Our target is Csm2, a subunit of a bacterial type III CRISPR interference complex. The site is a largely helical surface, where charged side chains lie among hydrophobic ones.

The target sequence is: MTMIHTIMTADESGKELVQHAERLAAALVNENVTRTKIRGIFTEVRQIEAMWRTEGRQADALRRLMMLKPKLAYQTARTPALAQLKDALSEAIDEVEKCPAERRDAAFDRFVDLFEAILAYHRARGGRD

The binder is a nanobody, and it starts as: QWQLVESGGGLVQAGGSLRLSCTASGREFDVRISGWYRQTAGNEREWVAFILPKGPEMYADSVKGRFTISRDNAKNTVYLQMNSLKPEDTAVYYCARSGSNDGDPLDSYYWGQGTPVTVSS

Structure prediction before any mutation:
């Protein structure tokens, strides 16, 4: 059982989510990953979320979410310091896709919370633009 | 345009408590992250706490166990309950909220005007 699997399927209080987000963000700050370096990922997650919340568009949003994985891999090839972010988000995406349909909204919310917590900690710990 | 209004600051003895409030006025905005920073004269704003839209809270090490952040989405309000206050908690406390759909998403934090908190020894 991985930490991401726990965050996506259990972690009712969100304690594991925020602890892991803090560790990831610290690693990003320590490797000088700026917010500008992750802007494209950030914009894409926002667009996927907007689509996810649009009636009748969740299947399209899920396909677009699955396509975020190769985008993360491409960005990491260009900026290897993104590897931990890529691995965490890619695993979280897999958890959203494979969970039962009745739980998929909650799983997607967990994915978004994880991403948002990482960004918040990045800013709070002195992450640069 | 969003406007954030903080309240609840004041003078309190060490060991006391205060509850800060931050209410957004104007149009409702997609609240991704809400939080609090604090600032002493001549220093950069220091992060205190964040709360995610769905509830997980995040705290700076210096306030864990003493401060609690919460929200009331019906009132568009975020609270900071500060217990066991220490003189080093003396600062101006600023509410911060991120926006997801207005302007630059990386620089879209909105700030209140601040509410001063003084903790006497």

Every structure and outcome here is a computed prediction, and none has been tested by experiment. Residues are numbered sequentially along each chain, not by an antibody scheme.

At the start, the binder's CDR1 lies by target Arg46, Arg53 and Glu116. CDR2 and framework Trp47 cover target Val18 and the helix around Ala120, while CDR3 reaches target Arg35, Arg39 and Phe42. Each variant is built on the best design so far, the current lead, and compared with it. All substitutions are in the binder.

We begin with Leu52Asn/Asp104Arg/Tyr109Arg, predicted to be a far worse binder. In the lead, Leu52 rests on target Asp113, Asp104 pairs with target Arg39, and Tyr109 lies against target Arg123. The variant cannot be placed reliably, so we can only infer that the new arginines may be repelled by the target's own.

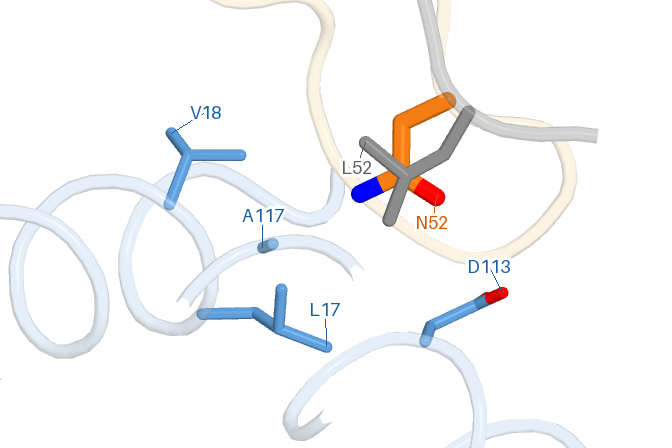
Leu52Asn is overlaid on the earlier pose near target Asp113 and Ala117, with the old side chain gray, the new one orange and target residues blue. Each close-up shows one of several predicted models, with close polar atoms joined by dashes; the text goes by what most predictions agree on, which may be fewer bonds.

The Arg32Gly/Leu52Asn/Ser100Gly/Tyr109Phe form is expected to grip the target far less tightly. The lead's Arg32 makes salt bridges to target Glu49 and Glu116 and, like Ser100, leans on target Arg46. Glycines remove those side chains and may loosen the loops, but no dependable pose emerges to confirm this.

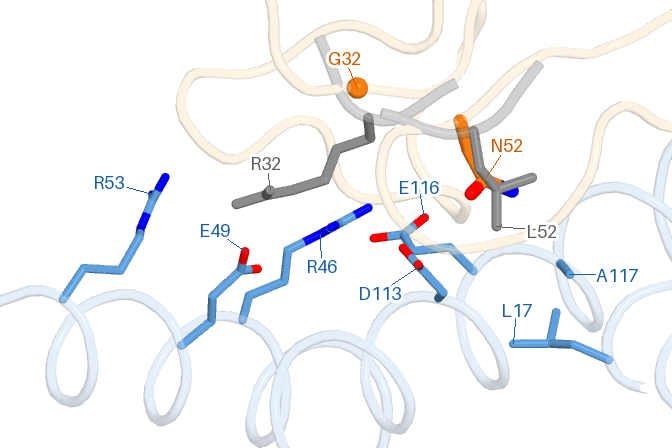
Arg32Gly and Leu52Asn are overlaid on the earlier pose near target Arg46, Glu49, Asp113 and Glu116.

With Arg32Asp/Phe50Tyr/Leu52Arg/Asp104Gln in place, predicted binding falls steeply. Binder position 32 turns negative where it faced target glutamates, position 104 loses the charge that paired with target Arg39, and the hydrophobic pair at 50 and 52 becomes more polar. Any of these could hurt, and the variant's placement is uncertain.

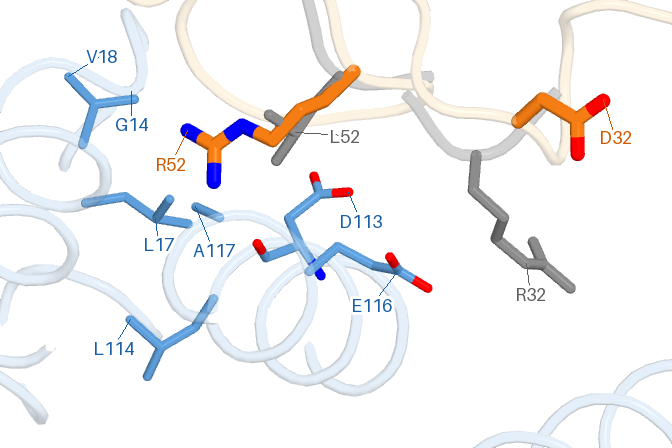
Arg32Asp and Leu52Arg are overlaid on the earlier pose near target Val18, Asp113 and Glu116.

The computed binding call for Arg32Ser/Lys54Leu/Leu106Thr is a large loss. Besides Arg32, this removes Lys54, the partner of target Asp109, and shortens Leu106, which lies across target Arg35, Arg39 and Phe42. Without a trustworthy pose, lost charge pairing and lost packing are both plausible causes.

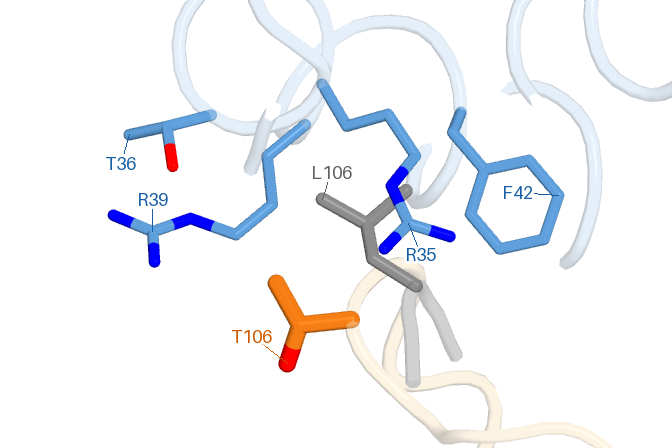
Leu106Thr is shown with target Arg35, Thr36, Arg39 and Phe42.

After Asp30Thr/Leu52Thr/Glu57Asp, modelled binding moves sharply downward. In the lead, Asp30 pairs with target Arg53, Leu52 meets target Asp113, and Glu57 only grazes target Val18. Threonine offers neither the charge of aspartate nor the reach of leucine, which may be why no clear pose forms.

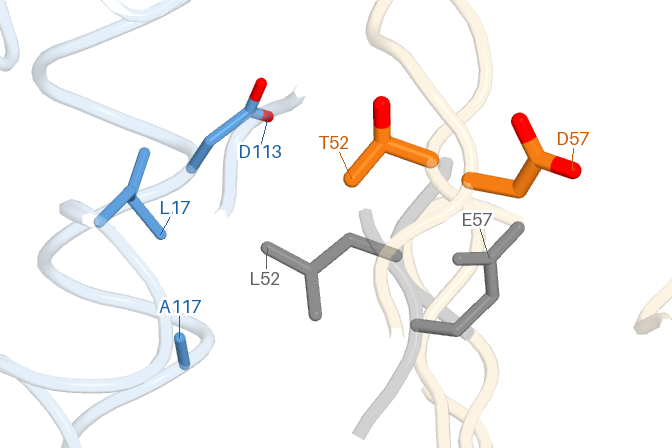
Leu52Thr and Glu57Asp are shown with target Leu17, Asp113 and Ala117.

Ile33Leu/Pro53Lys/Gly99Ala/Ser108Leu makes predicted binding stronger. Binder Ser108 had no lasting contact, but leucine there reaches target Arg123, whose long carbon stem can serve as a hydrophobic surface. Leu33 keeps target Ala120 and lets go of Glu116, while binder Lys53 and Ala99 find no steady partner. Leu108 is a tempting explanation, though it is not tested alone. All four substitutions go forward in the current lead.

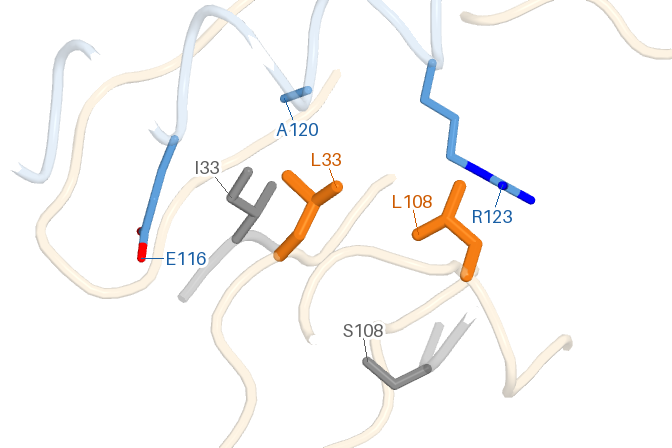
Ile33Leu and Ser108Leu are shown with target Glu116, Ala120 and Arg123.

Next comes Ser98Leu/Asp102Leu/Asp104Thr, predicted to be a far better binder. Previously idle CDR3 positions now engage: Leu98 settles against target Phe42 and Glu116, and Leu102 against target Arg39 and Phe42. Asp104, which in the lead pairs with target Arg35 and touches Phe42, becomes a threonine that just brushes target Arg39.

The pose also shifts, giving binder Leu33 a backbone hydrogen bond to target Glu116 and bringing framework Tyr37 onto target Arg123. Hydrophobic cover around Phe42 plausibly outweighs the lost salt bridge. This variant becomes the current lead.

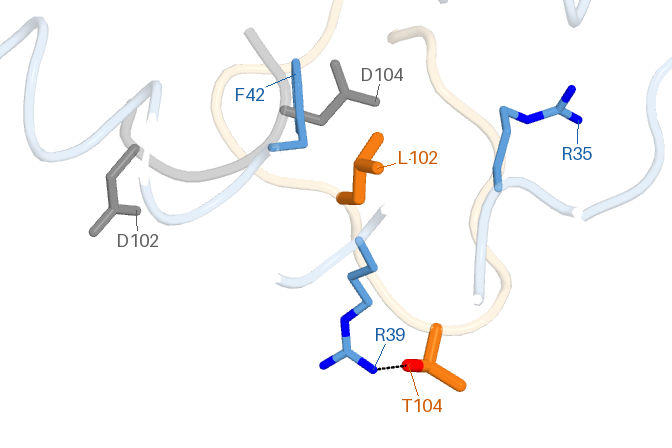
Asp104Thr and Asp102Leu are shown with target Arg35, Arg39 and Phe42, the old binder overlaid on the new pose.

The Phe50Tyr/Leu52Tyr/Asp107Arg/Leu108His form is modelled to hold the target much more loosely. The lead's Phe50 sits on target Ala120 and Tyr121, and its Leu108 on target Arg35, Leu119 and Arg123. More polar replacements may suit those surfaces poorly, and Arg107 adds positive charge near target Arg123, but the pose is unresolved.

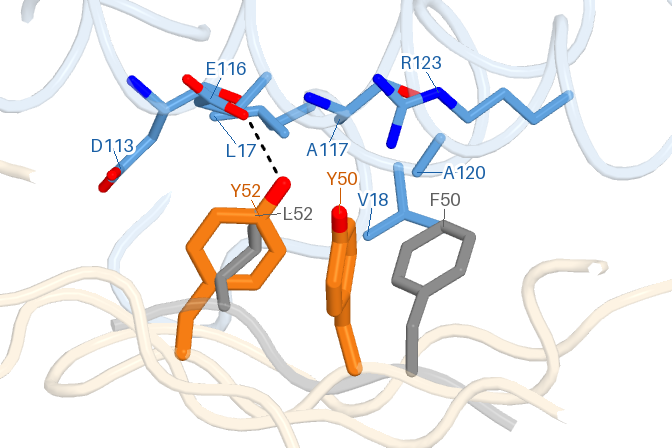
Leu52Tyr and Phe50Tyr are shown with target Val18, Asp113, Ala117 and Ala120.

With Leu33Phe/Leu102Ile/Asp107Glu/Leu108Lys in place, expected binding drops a long way. No reliable pose is found. A ring at binder position 33 might crowd target Glu116 and Ala120, where leucine fits, and lysine at 108 would bring positive charge close to target Arg35 and Arg123.

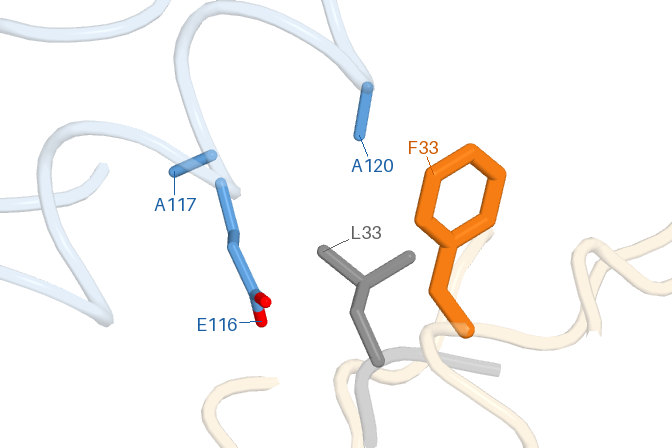
Leu33Phe is shown with target Glu116, Ala117 and Ala120.

For Arg32Ser/Thr104Leu/Leu108Ile, the prediction is a heavy loss of binding. Ser32 hydrogen-bonds to target Arg46 but gives up the salt bridges to Glu49 and Glu116. Binder Leu104 finds no steady partner, and neither does Ile108, although leucine there was well packed. The pose shifts, and binder Leu33 loses its backbone bond to target Glu116. Isoleucine branches closer to the backbone than leucine, so shape may matter at 108 as well as hydrophobicity.

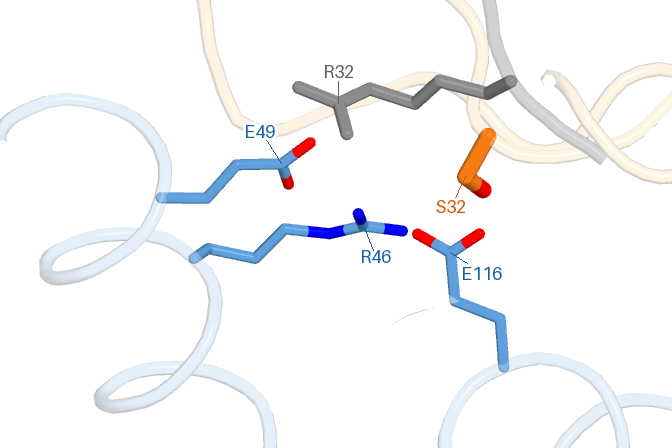
Arg32Ser is shown with target Arg46, Glu49 and Glu116.

After Phe50Val/Lys53Glu/Ala99Phe/Leu102Ile, computed binding moves far below the current lead's. Glu53 should relieve the like-charge encounter between binder Lys53 and target Arg53. But Val50 removes the ring from target Ala120 and Tyr121, and Phe99 adds bulk where the binder's backbone bonds to target Arg46. These costs may dominate, though we have no firm pose to inspect.

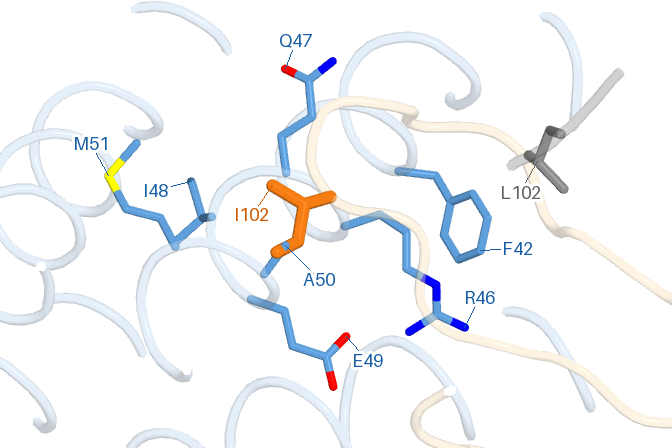
Leu102Ile is overlaid on the earlier pose near target Phe42, Arg46 and Gln47.

Leu33Arg/Phe50Ile/Leu102Ile/Leu106Tyr makes predicted binding much weaker. In a shifted pose, Arg33 gains a salt bridge to target Glu116 but also sits near the positive Arg46. Binder Ile50 scarcely reaches target Ala120, Ile102 loses target Arg39 and Phe42, and Tyr106 loses target Thr36, Arg39 and Asp129. New charge pairing apparently cannot repay so much lost packing.

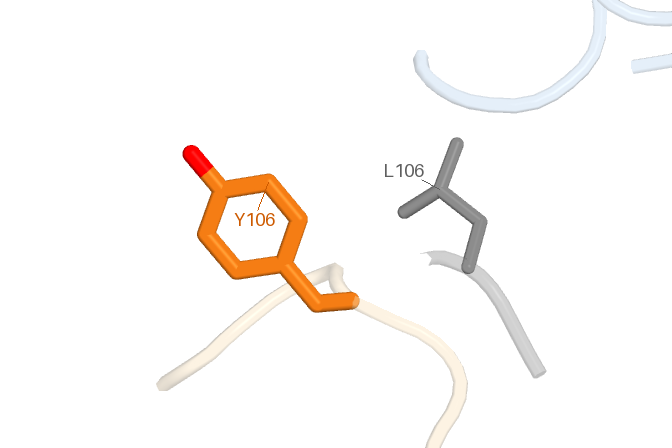
Leu106Tyr is shown with the old binder overlaid on the new pose, and no target residue is near enough to draw.

Now take Phe50Trp/Leu52Tyr/Leu102Phe, expected to be a far poorer binder. Each substitution enlarges a side chain, including those lying against target Ala120 and Phe42. Crowding is a reasonable guess, since larger rings help only where there is room, but the variant has no convincing placement.

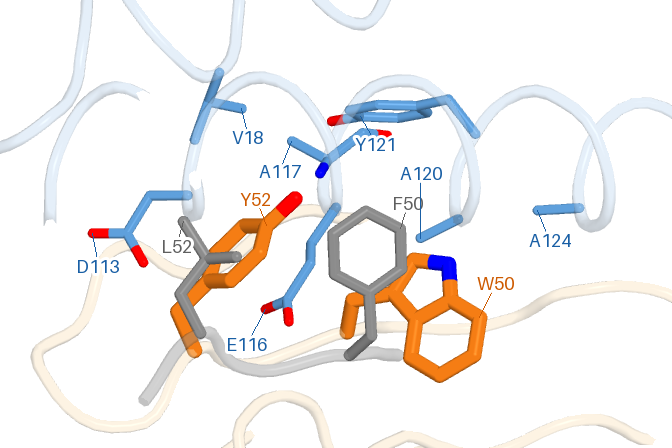
Leu52Tyr and Phe50Trp are shown with target Asp113, Ala117, Ala120 and Tyr121.

The Pro56Ile/Ser100Thr/Leu102Ile form is predicted to grip far less tightly. Ile56 keeps target Gly14 but loses Val18, binder Thr100 has no lasting contact, and Ile102 again misses target Arg39 and Phe42. Binder Leu108 also leaves target Arg123. Thr104 gains a hold on target Arg39 and Phe42, seemingly too little to compensate, and losing proline's rigidity may add to the cost.

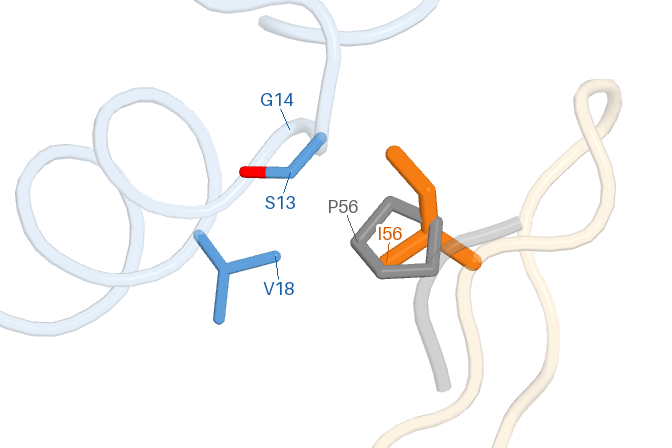
Pro56Ile is shown with target Ser13, Gly14 and Val18.

With Phe50Ile/Thr104Glu/Leu106Gln in place, modelled binding falls sharply. A glutamate near target Arg39 looks attractive, but the variant also gives up the ring on target Ala120 and Tyr121 and the leucine along target Thr36, Arg39 and Asp129. Its pose is too uncertain to tell us which change matters.

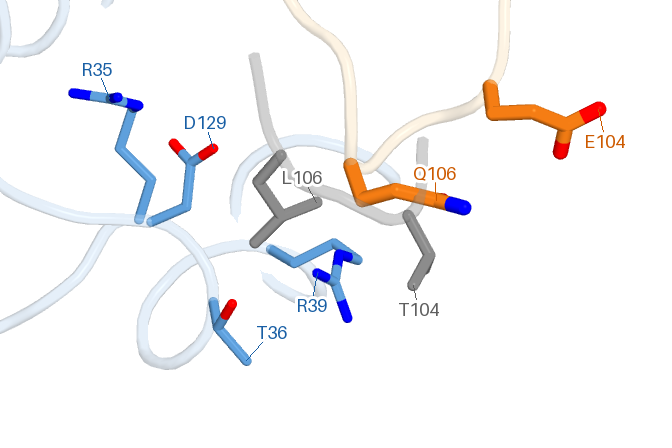
Leu106Gln and Thr104Glu are shown with target Arg35, Thr36, Arg39 and Asp129.

The computed binding call for Met58Ala/Ser100Thr/Asn101Ser/Leu106Lys is a gain. Ala58 keeps target Tyr121 while releasing Val18, binder Thr100 remains a glancing contact, and Ser101 now rests on target Arg46. Lys106 retains only target Asp129, a good match in charge, though no salt bridge appears.

Elsewhere, binder Thr104 and Asp107 gain backbone hydrogen bonds to target Arg39 and Arg35, respectively, and Thr104 meets target Phe42. A better seated CDR3 may explain the gain, which comes even as Arg32 loses its salt bridges and Leu102 leaves target Arg39. All four substitutions enter the current lead.

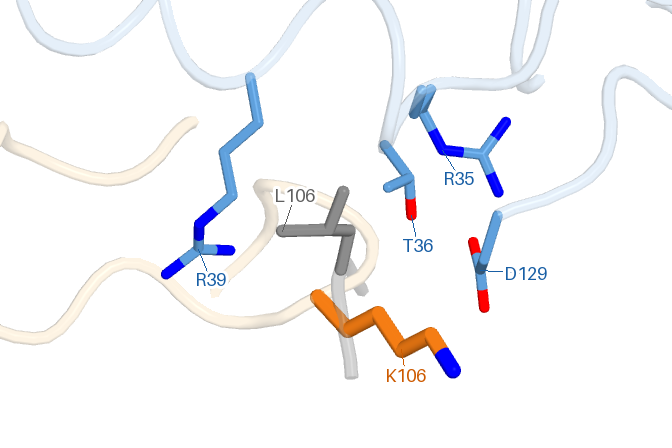
Leu106Lys is shown with target Arg35, Thr36, Arg39 and Asp129.

After Arg32Tyr/Leu52Gln/Ala99Phe/Tyr109Gln, predicted binding moves steeply downward. The lead's Arg32 and Ala99 both meet target Arg46, where rings may be too bulky. Glutamines also replace the side chains resting on target Asp113 and Arg123. With no credible pose, the cause stays open.

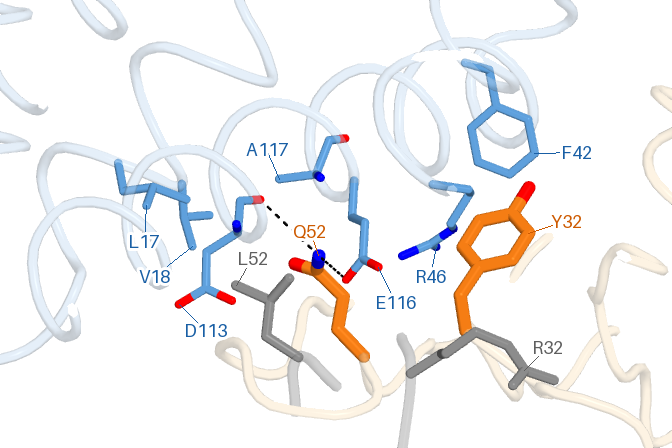
Leu52Gln and Arg32Tyr are shown with target Phe42, Arg46, Asp113 and Glu116.

Arg32Lys/Leu33Phe/Asp107Glu makes expected binding far weaker. Lys32 gains a salt bridge to target Glu49, but Phe33 keeps only target Ala120, losing the packing and backbone bond to Glu116. Binder Glu107 loses aspartate's backbone bond to target Arg35 and its salt bridge to Arg123, yet stays near the negative Asp129. Every charge is preserved, which suggests that side-chain length and shape are the problem.

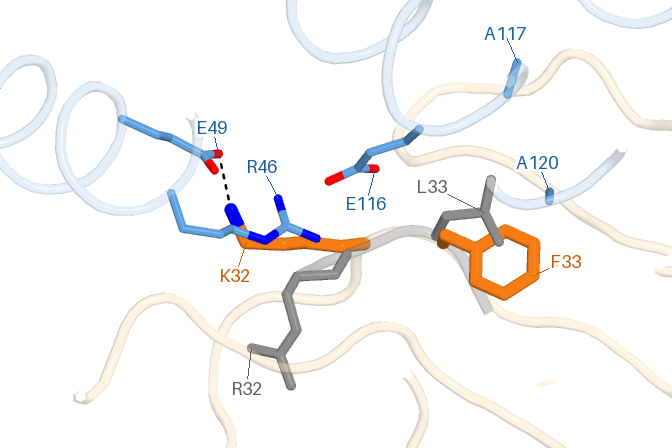
Arg32Lys and Leu33Phe are shown with target Arg46, Glu49, Glu116 and Ala120.

The best design overall therefore combines Ile33Leu/Pro53Lys/Gly99Ala/Ser108Leu, Ser98Leu/Asp102Leu/Asp104Thr and Met58Ala/Ser100Thr/Asn101Ser/Leu106Lys, and it is predicted to bind far better than the start.

Its sequence is: QWQLVESGGGLVQAGGSLRLSCTASGREFDVRLSGWYRQTAGNEREWVAFILKKGPEAYADSVKGRFTISRDNAKNTVYLQMNSLKPEDTAVYYCARLATSLGTPKDLYYWGQGTPVTVSS

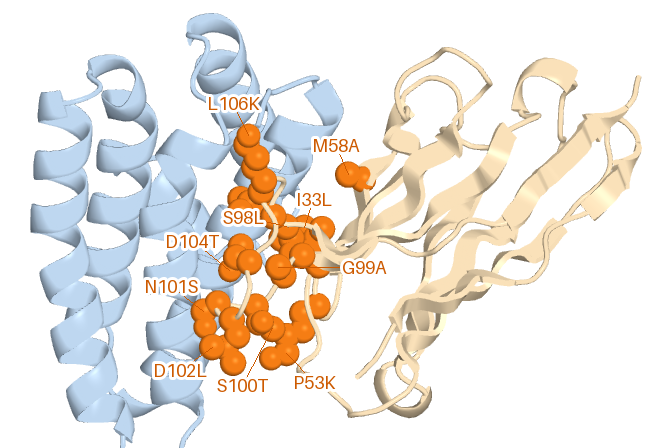
The whole final complex has the target in pale blue and the binder in pale orange, with side chains that differ from the start as orange spheres.

So what does this target want? Because substitutions always come in groups, each preference is an inference. Along the target helix from Asp113 to Ala124, the predictions favor closely fitted hydrophobic side chains: binder Leu33, Phe50, Leu52 and Leu98, supported by Trp47, with Tyr37, Tyr109 and Trp111 against target Arg123.

On the target's basic face around Phe42, they favor leucine packing together with backbone hydrogen bonds. Binder Leu108 covers target Arg35, Phe42 and Leu119, and a small Ala99 bonds to target Arg46. Binder Thr104 and Pro105 bond to target Arg39, while the short, acidic Asp107 links target Arg35 and Arg123. Leucine is also favored at binder position 102, although the final contacts do not explain why.

The predictions argue against replacing binder Phe50 or Leu52, adding rings at 33 or 99, exchanging leucine for isoleucine at 102 or 108, and lengthening Asp107. Variants replacing Arg32 also fare badly, though its salt bridges appear dispensable. Above all, they favor preserving a snug fit over trading it for another salt bridge.